Changes to a nanobody against a gamma-glutamylcyclotransferase family protein

Target, a Comamonadaceae gamma-glutamylcyclotransferase family protein (possibly one domain of it): MPEATVRHVFVYGTLRKGERNDIHRLSPAPRFVGTGKVKGLLHLVSWYPGLVLGGEGEVFGEVYEITPELELRLDEIEEVHPEPTNEYFKREITVHVDGRAIECLVYEINPERVEGKAFIASGDWIARH

Starting nanobody, numbered sequentially rather than by an antibody scheme: QVQLQESGGGLVQAGGSLRLSCAASGTDFSDDNMGWYRQAPGKEREFVAAILTDGLKSYADSVKGRFTISRDNAKNTVYLQMNSLKPEDTAVYYCAVDELDERRIRGVTYWGQGTQVTVSS

A model of the two together, with the target as the first chain:
């Protein structure tokens, strides 16, 4: 694949490996790159989380290499395209994976949608128990 | 076709208890997340509780410690035990199911009809 068409995504919730909506179930298949963390807070919306970027907390996730076709599929799944619901916003962030800085897409929850909602104290959807 | 039927609502005095039930039909729901939402008059529908397929339970802060969600997969039913009820718990309570949809993979896929809970002081 030409490198200019390849993007990376940081997933922190139900798209993670082994979770209900595991990104590996989508086509074209992603390539796992590694794990990382970002500054933010992880909110429990209902049975899925939402990340608000910034602040002092840390949120854990997985980085995947994705094709443009899979990026479009993720945009549809997160309802940022073609008809935005404004529950999630598409952002770009830097994630460090094994000491390498990788520019990643991420789907941040609209902070207005999580006002007063509970946090996942661990910052890690996998360790949410 | 998925169908959700709530029962167990009613009028109760503050400090009392109710147990809501939601019987689900359609497909095998042992592989679905299930939960409860509520809506008071003039307010937005809000999350109350969820039970995930792996048994993890989550609760809104306002009900934590008072409400308990559970499920019986053999009966395809989810329950909400509500203890120490307060007038602010008055609302229509809706059963909810999270089922994988190739076009959307988050949020509530199916809603029940709702059951009224009224807590008098």
């Amino acid at each position: 694949m030409p490198e200019a068409t390849v993007r990376h995504v940081f997933v922190y919730g139900t798209l993670r490996k082994g979770e209900r909506n595991d990104i590996h179930r989508l086509s074209p298949a992603p390539r796992f790159v590694g794990t990382g963390k970002v500054k933010g807070l992880l909110h429990l919306v209902s049975w899925y989380p939402g990340l608000v970027l910034g602040g002092e907390g840390e949120v854990f996730g997985e980085v995947y290499e994705i094709t443009p076709e899979l990026e479009l599929r993720l945009d549809e799944i997160e309802e940022v395209h073609p008809e935005p619901t404004n529950e999630y916003f598409k952002r770009e962030i830097t994630v460090h994976v094994d000491g390498r800085a990788i520019e990643c897409l991420v789907y941040e929850i609209n902070p207005e949608r999580v006002e007063g909602k509970a946090f996942i104290a661990s910052g890690d959807w996998i360790a949410r128990h | 076709q998925v169908q959700l039927q709530e029962s167990g609502g009613g009028l109760v005095q503050a400090g009392g208890s109710l147990r809501l039930s939601c019987a689900a039909s359609g497909t095998d729901f042992s592989d679905d997340n299930m939960g409860w939402y509520r809506q008071a008059p003039g307010k937005e529908r809000e999350f109350v509780a969820a039970i995930l397929t792996d048994g993890l339970k989550s609760y809104a802060d306002s009900v934590k410690g008072r409400f308990t969600i559970s499920r019986d997969n053999a009966k395809n039913t989810v329950y909400l035990q509500m203890n120490s009820l307060k007038p602010e718990d008055t609302a229509v309570y809706y059963c909810a199911v999270d089922e994988l949809d190739e076009r959307r993979i988050r949020g509530v896929t199916y809603w029940g009809q709702g059951t009224q809970v009224t807590v008098s002081s």

Every structure and effect described here was computed, with nothing measured at the bench.

1. Variant L56Q/G107I had far lower predicted target affinity than the starting design. In CDR2, L56 had rested against target R128 and H129, while G107 in CDR3 had grazed target W47 and Y48. The variant could not be placed reliably, so lost hydrophobic contact and added bulk both remained possible causes. The start stayed the incumbent.

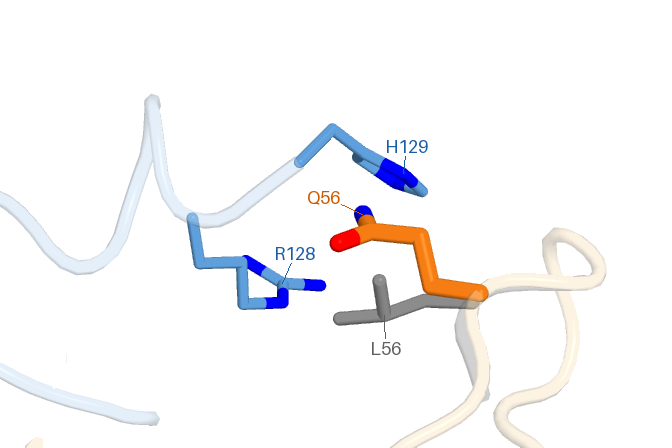
L56Q overlaid on the earlier pose near target R128 and H129, with the old side chain gray, the new one orange and target residues blue. In every panel, a dashed line is a polar contact in that particular model; the description keeps to bonds found in a majority of the models.

2. With L100P, the binder was predicted to bind more avidly. In CDR3, L100 had only brushed target R20 and N21, whereas proline settled against R20. Its ring restricts the backbone and may have steadied the loop there. L100P was carried forward.

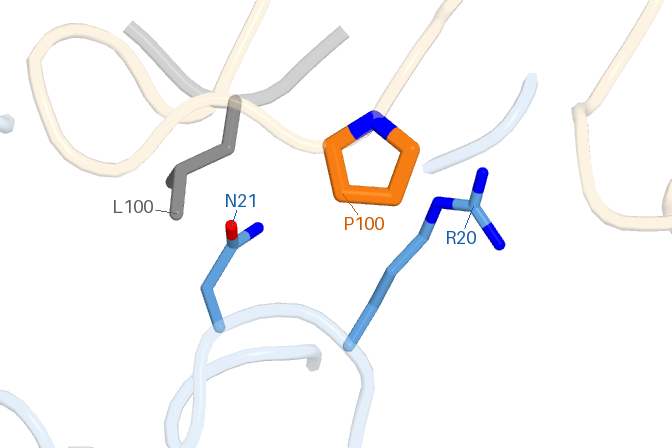
L100P beside target R20 and N21.

3. In the presence of G107A, modelled binding appeared unaffected. Glycine had grazed target W47 and Y48, and alanine grazed only W47. Binder N33 and Y37 gained contact with target R20 and W47, respectively, while binder S58 lost its hydrogen bond to the target S46 backbone. A methyl group seemed tolerable, but the incumbent was kept.

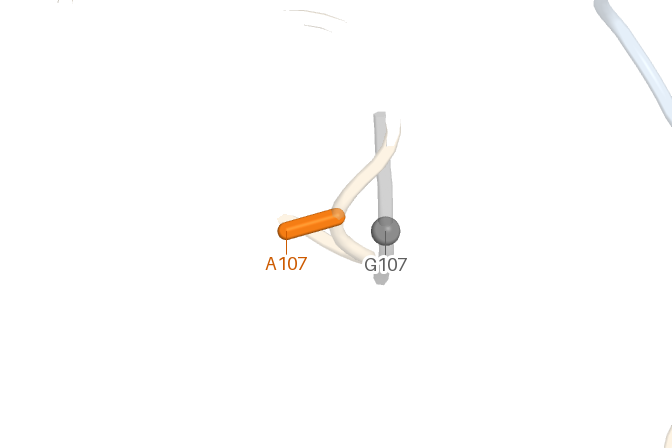
G107A, with no target residue close enough to draw.

4. Variant D54Y had far lower predicted affinity than the incumbent. In CDR2, D54 had formed a salt bridge with target R128 and had both touched and hydrogen-bonded to target H129. Tyrosine gave no dependable model of the complex, plausibly because a large neutral ring could not replace a compact carboxylate beside arginine. It was dropped.

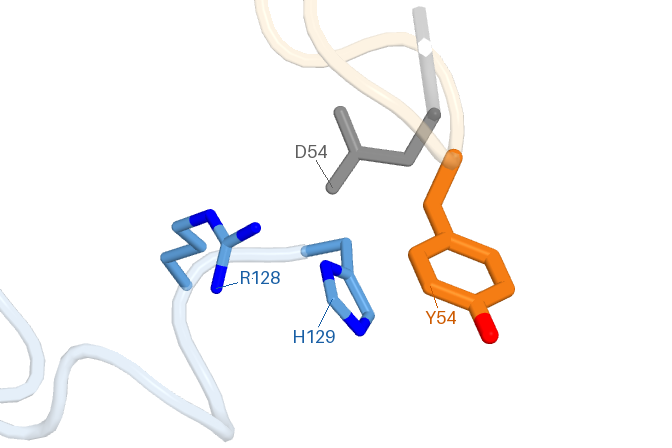
D54Y near target R128 and H129.

5. With L52D, the binder was expected to bind far less avidly. L52 in CDR2 had lain against target W47 and W125, and no trustworthy placement emerged with aspartate. Burying a charge against tryptophan rings would sacrifice both hydration and hydrophobic contact, a likely explanation. Leucine stayed.

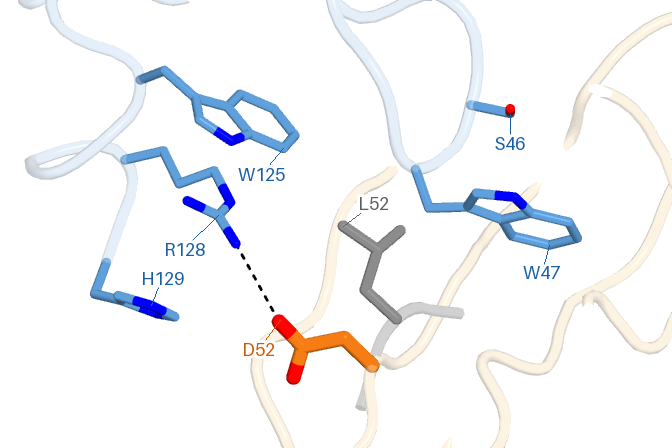
L52D among target S46, W47, W125, R128 and H129.

6. In the presence of K57N/E99W, predicted binding was greatly diminished. K57 in CDR2 had only skimmed target L44, as E99 in CDR3 had target R20, and the variant's binding position was uncertain. Such marginal contacts did not explain the loss, and neither change could be singled out. Both were discarded.

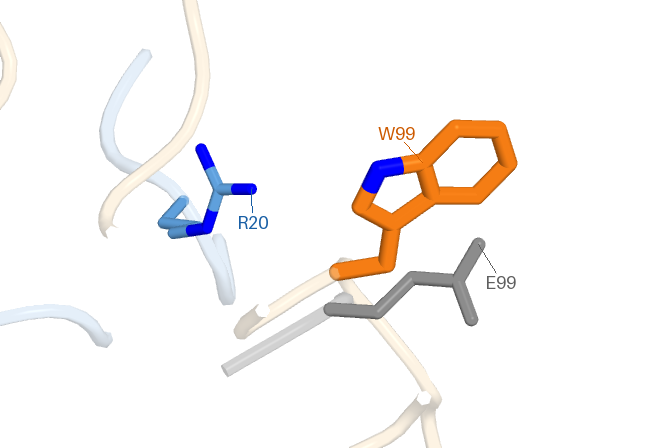
E99W near target R20.

7. Variant E102F had computed affinity similar to the incumbent's. E102 in CDR3 had lightly touched target R25, and phenylalanine made no consistent contact. Neither the charge nor the ring seemed to matter much at this peripheral position, and the incumbent stood.

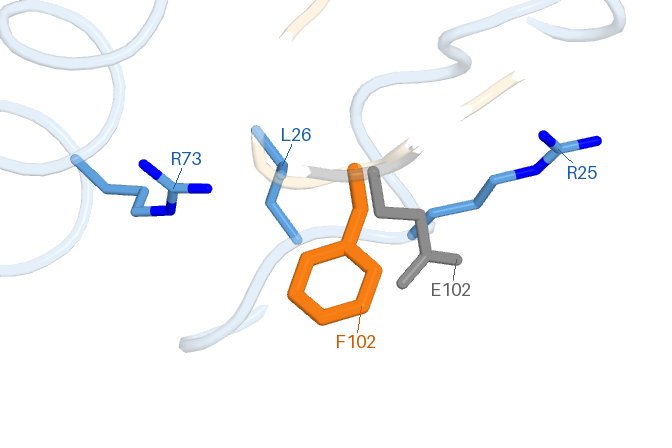
E102F near target R25, L26 and R73.

8. With R106A, the binder was predicted to bind less avidly. R106 in CDR3 had lain against target Y48 and Y88, formed salt bridges with target E78 and E87, and hydrogen-bonded to the E78 backbone. The alanine variant had no reliable docked arrangement, consistent with this aromatic, acidic pocket needing a long cationic side chain. Arginine was retained.

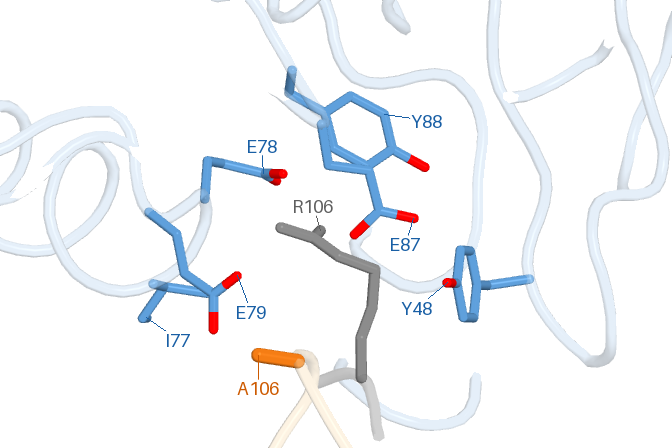
R106A overlaid on the earlier pose, among target Y48, E78, E87 and Y88.

9. In the presence of D98N, modelled binding appeared enhanced. D98 in CDR3 had made a salt bridge and a backbone hydrogen bond with target R20, and had touched and hydrogen-bonded to target W47. Asparagine kept only the nonpolar contact with W47, while binder R106 gained a backbone hydrogen bond to that residue. A neutral amide of similar size may have been easier to bury beside tryptophan, outweighing the lost salt bridge. D98N joined L100P in the incumbent.

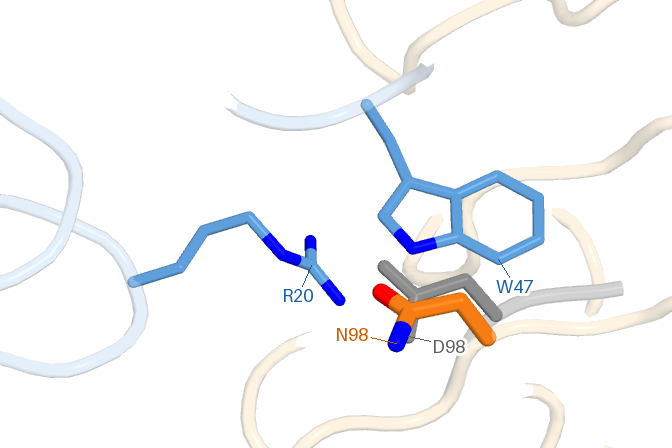
D98N beside target R20 and W47.

10. Variant D32W/L56D had lower predicted affinity than the incumbent. Position 32 in CDR1 grazed target R20 both before and after. L56 had leaned on target L44 and R128, whereas aspartate formed a salt bridge with R128 and touched H129. Binder N98, E99 and I105 gained contacts, while D54, S58 and P100 lost some. Giving up the hydrophobic contact with target L44 may have hurt, but the changes were not separated. Neither was kept.

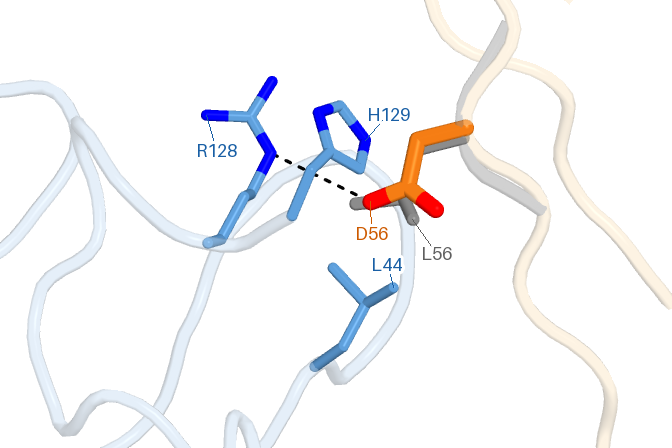
L56D near target L44, R128 and H129.

11. With G107S, the binder was expected to bind about as before. Serine, like glycine, made only glancing contact with target W47. As with alanine, a small side chain seemed to fit without adding anything useful, and glycine remained.

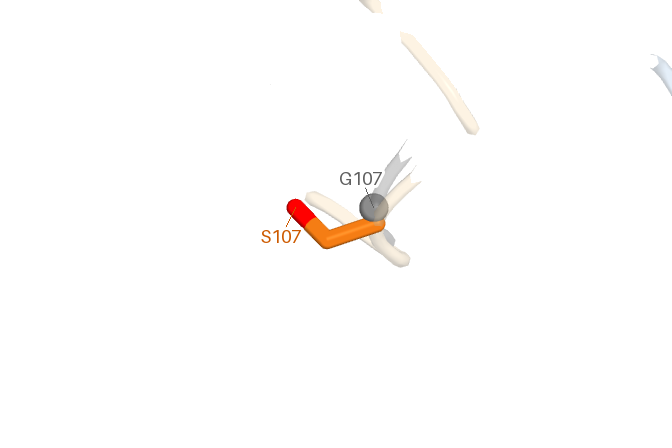
G107S, with no target residue near enough to show.

12. In the presence of S58M, predicted binding was sharply diminished. S58 in CDR2 had nestled against target L44 and S46 and hydrogen-bonded to the S46 backbone. Methionine kept L44 and reached target W125, but lost S46. Binder A50 lost contact with target S46 and W47, and binder L52 with W125, although binder D61 gained target A118. The longer side chain probably displaced its neighbors from the target, and it was rejected.

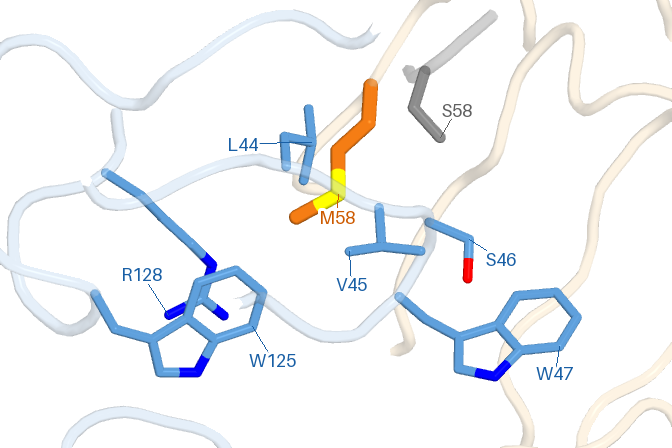
S58M among target L44, S46, W47 and W125.

13. Variant D54H had far lower computed affinity than the incumbent. Histidine preserved the contact and hydrogen bond with target H129 but lost the salt bridge to target R128. The hydrogen bond from binder S58 also moved from the backbone of target S46 to that of V45. Together with D54Y, this suggested a need for negative charge, small size or both. Aspartate stayed.

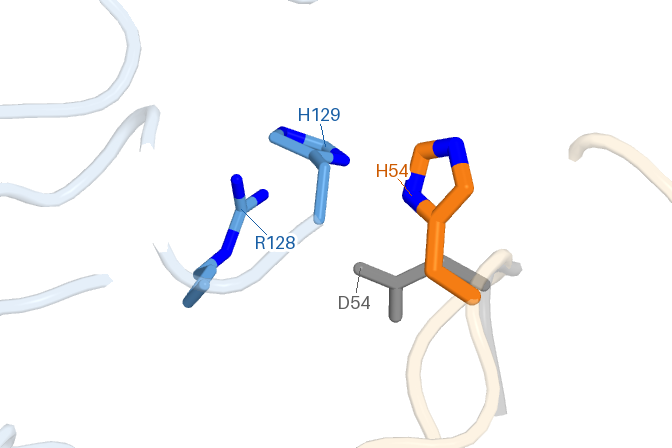
D54H beside target R128 and H129.

14. With R106K, the binder was predicted to bind less avidly. Lysine kept the contacts with target Y48 and Y88, the backbone hydrogen bond to W47 and the salt bridge to E78. It lost the E87 salt bridge and the hydrogen bond to the E78 backbone, and binder A50 and S58 also lost some contact. Arginine's broad guanidinium group apparently engaged the pocket more fully than an amine could, so the incumbent stood.

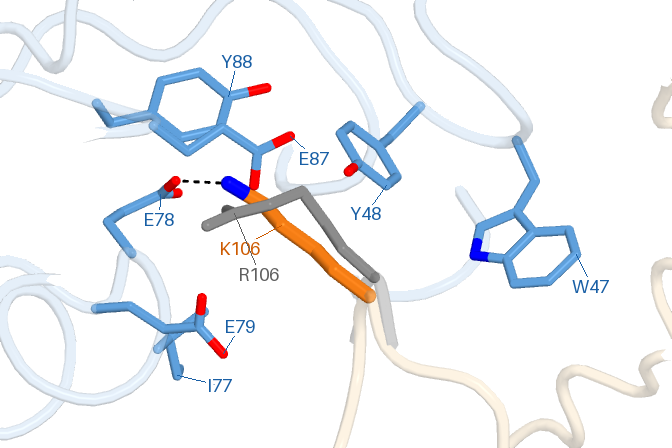
R106K among target W47, Y48, E78, E87 and Y88.

15. In the presence of N98M, modelled binding appeared greatly diminished. N98 had sat against target W47, and the methionine variant could not be positioned with confidence. Since aspartate and asparagine had both been accommodated, the site seemed to favor a short polar side chain over a long hydrophobic one. Asparagine was kept.

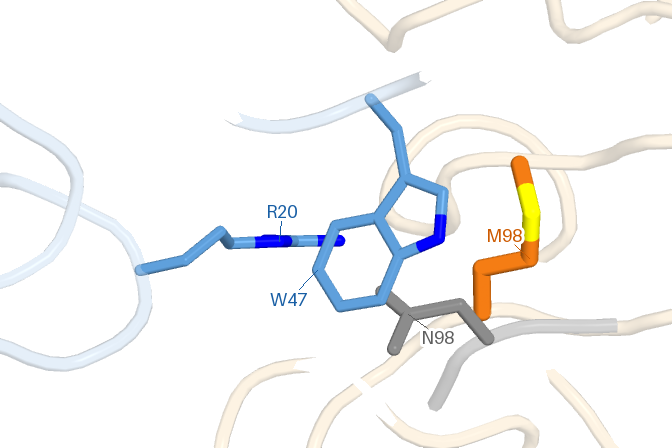
N98M near target R20 and W47.

16. Variant R103S/I105P had higher predicted affinity than the incumbent. In CDR3, R103 had made no consistent contact, while serine brushed target R73 and I77. Proline lay against target N21 and I77, as isoleucine had. Removing a positive charge near R73 or stiffening the loop could have helped, but this variant could not distinguish them. Both changes were carried forward.

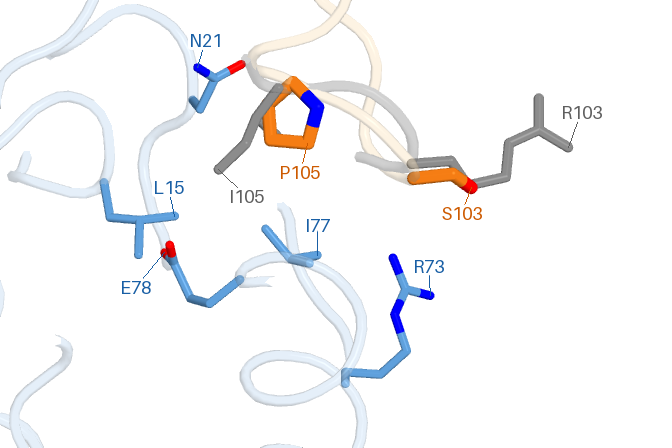
R103S/I105P near target N21, R73 and I77.

17. With P105L, the binder was expected to bind less avidly. Leucine retained proline's contacts with target N21 and I77, reached target L15 and added a backbone hydrogen bond to N21. The extra contacts did not explain the decline, which may instead have reflected the loss of proline's backbone restraint. Proline stayed.

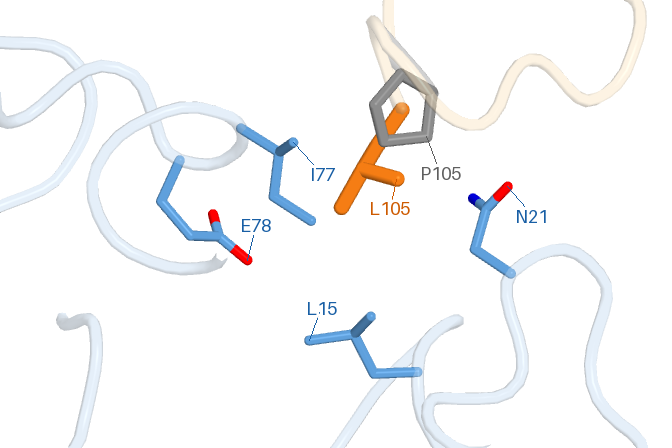
P105L among target L15, N21 and I77.

18. In the presence of D32N, predicted binding appeared unaffected. Aspartate and asparagine each just grazed target R20, so the charge at this CDR1 position seemed dispensable in the incumbent. The change was not adopted.

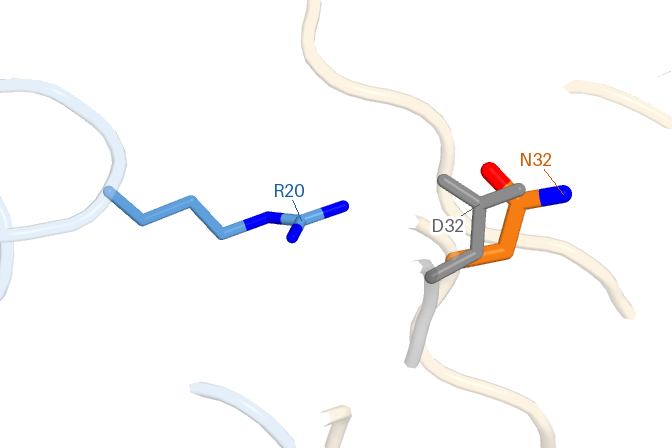
D32N near target R20.

The best design came from variant 16 and carried D98N/L100P/R103S/I105P, all in CDR3. Its interface was modelled with confidence, and its predicted binding was far better than the start's.

Final sequence: QVQLQESGGGLVQAGGSLRLSCAASGTDFSDDNMGWYRQAPGKEREFVAAILTDGLKSYADSVKGRFTISRDNAKNTVYLQMNSLKPEDTAVYYCAVNEPDESRPRGVTYWGQGTQVTVSS

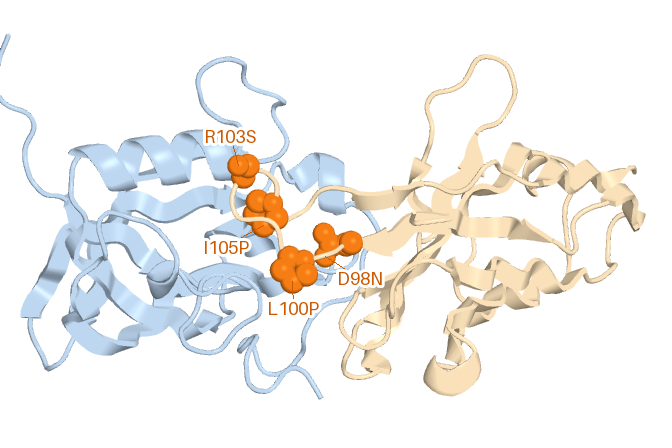
The final complex, with the target pale blue, the binder pale orange and side chains that differ from the start shown as orange spheres.

The predictions favored a binder that enclosed target W47, using N33, Y37, A50, L52, N98 and V108. Within that group they favored hydrophobic leucine at 52, which also met target W125, and a short neutral amide at 98. Nearby, small S58 suited target L44 and S46, and acidic D54 suited target R128 and H129. Leucine at 56 remained the safer choice, although it was never changed alone.

In CDR3, the models preferred arginine at 106 for the pocket formed by target Y48, Y88, E78, E79 and E87. They favored proline at 100 against target R20 and at 105 against target N21 and I77, while the separate value of S103 was unresolved. Binder positions 32, 102 and 107 tolerated N, F, and A or S, respectively, without gain.

The predictions argued against aspartate at 52, aromatic rings at 54, methionine at 58 or 98, leucine at 105, and alanine or lysine at 106. They gave no support to adding contacts for their own sake, since a compact fit and a restrained CDR3 appeared to matter more.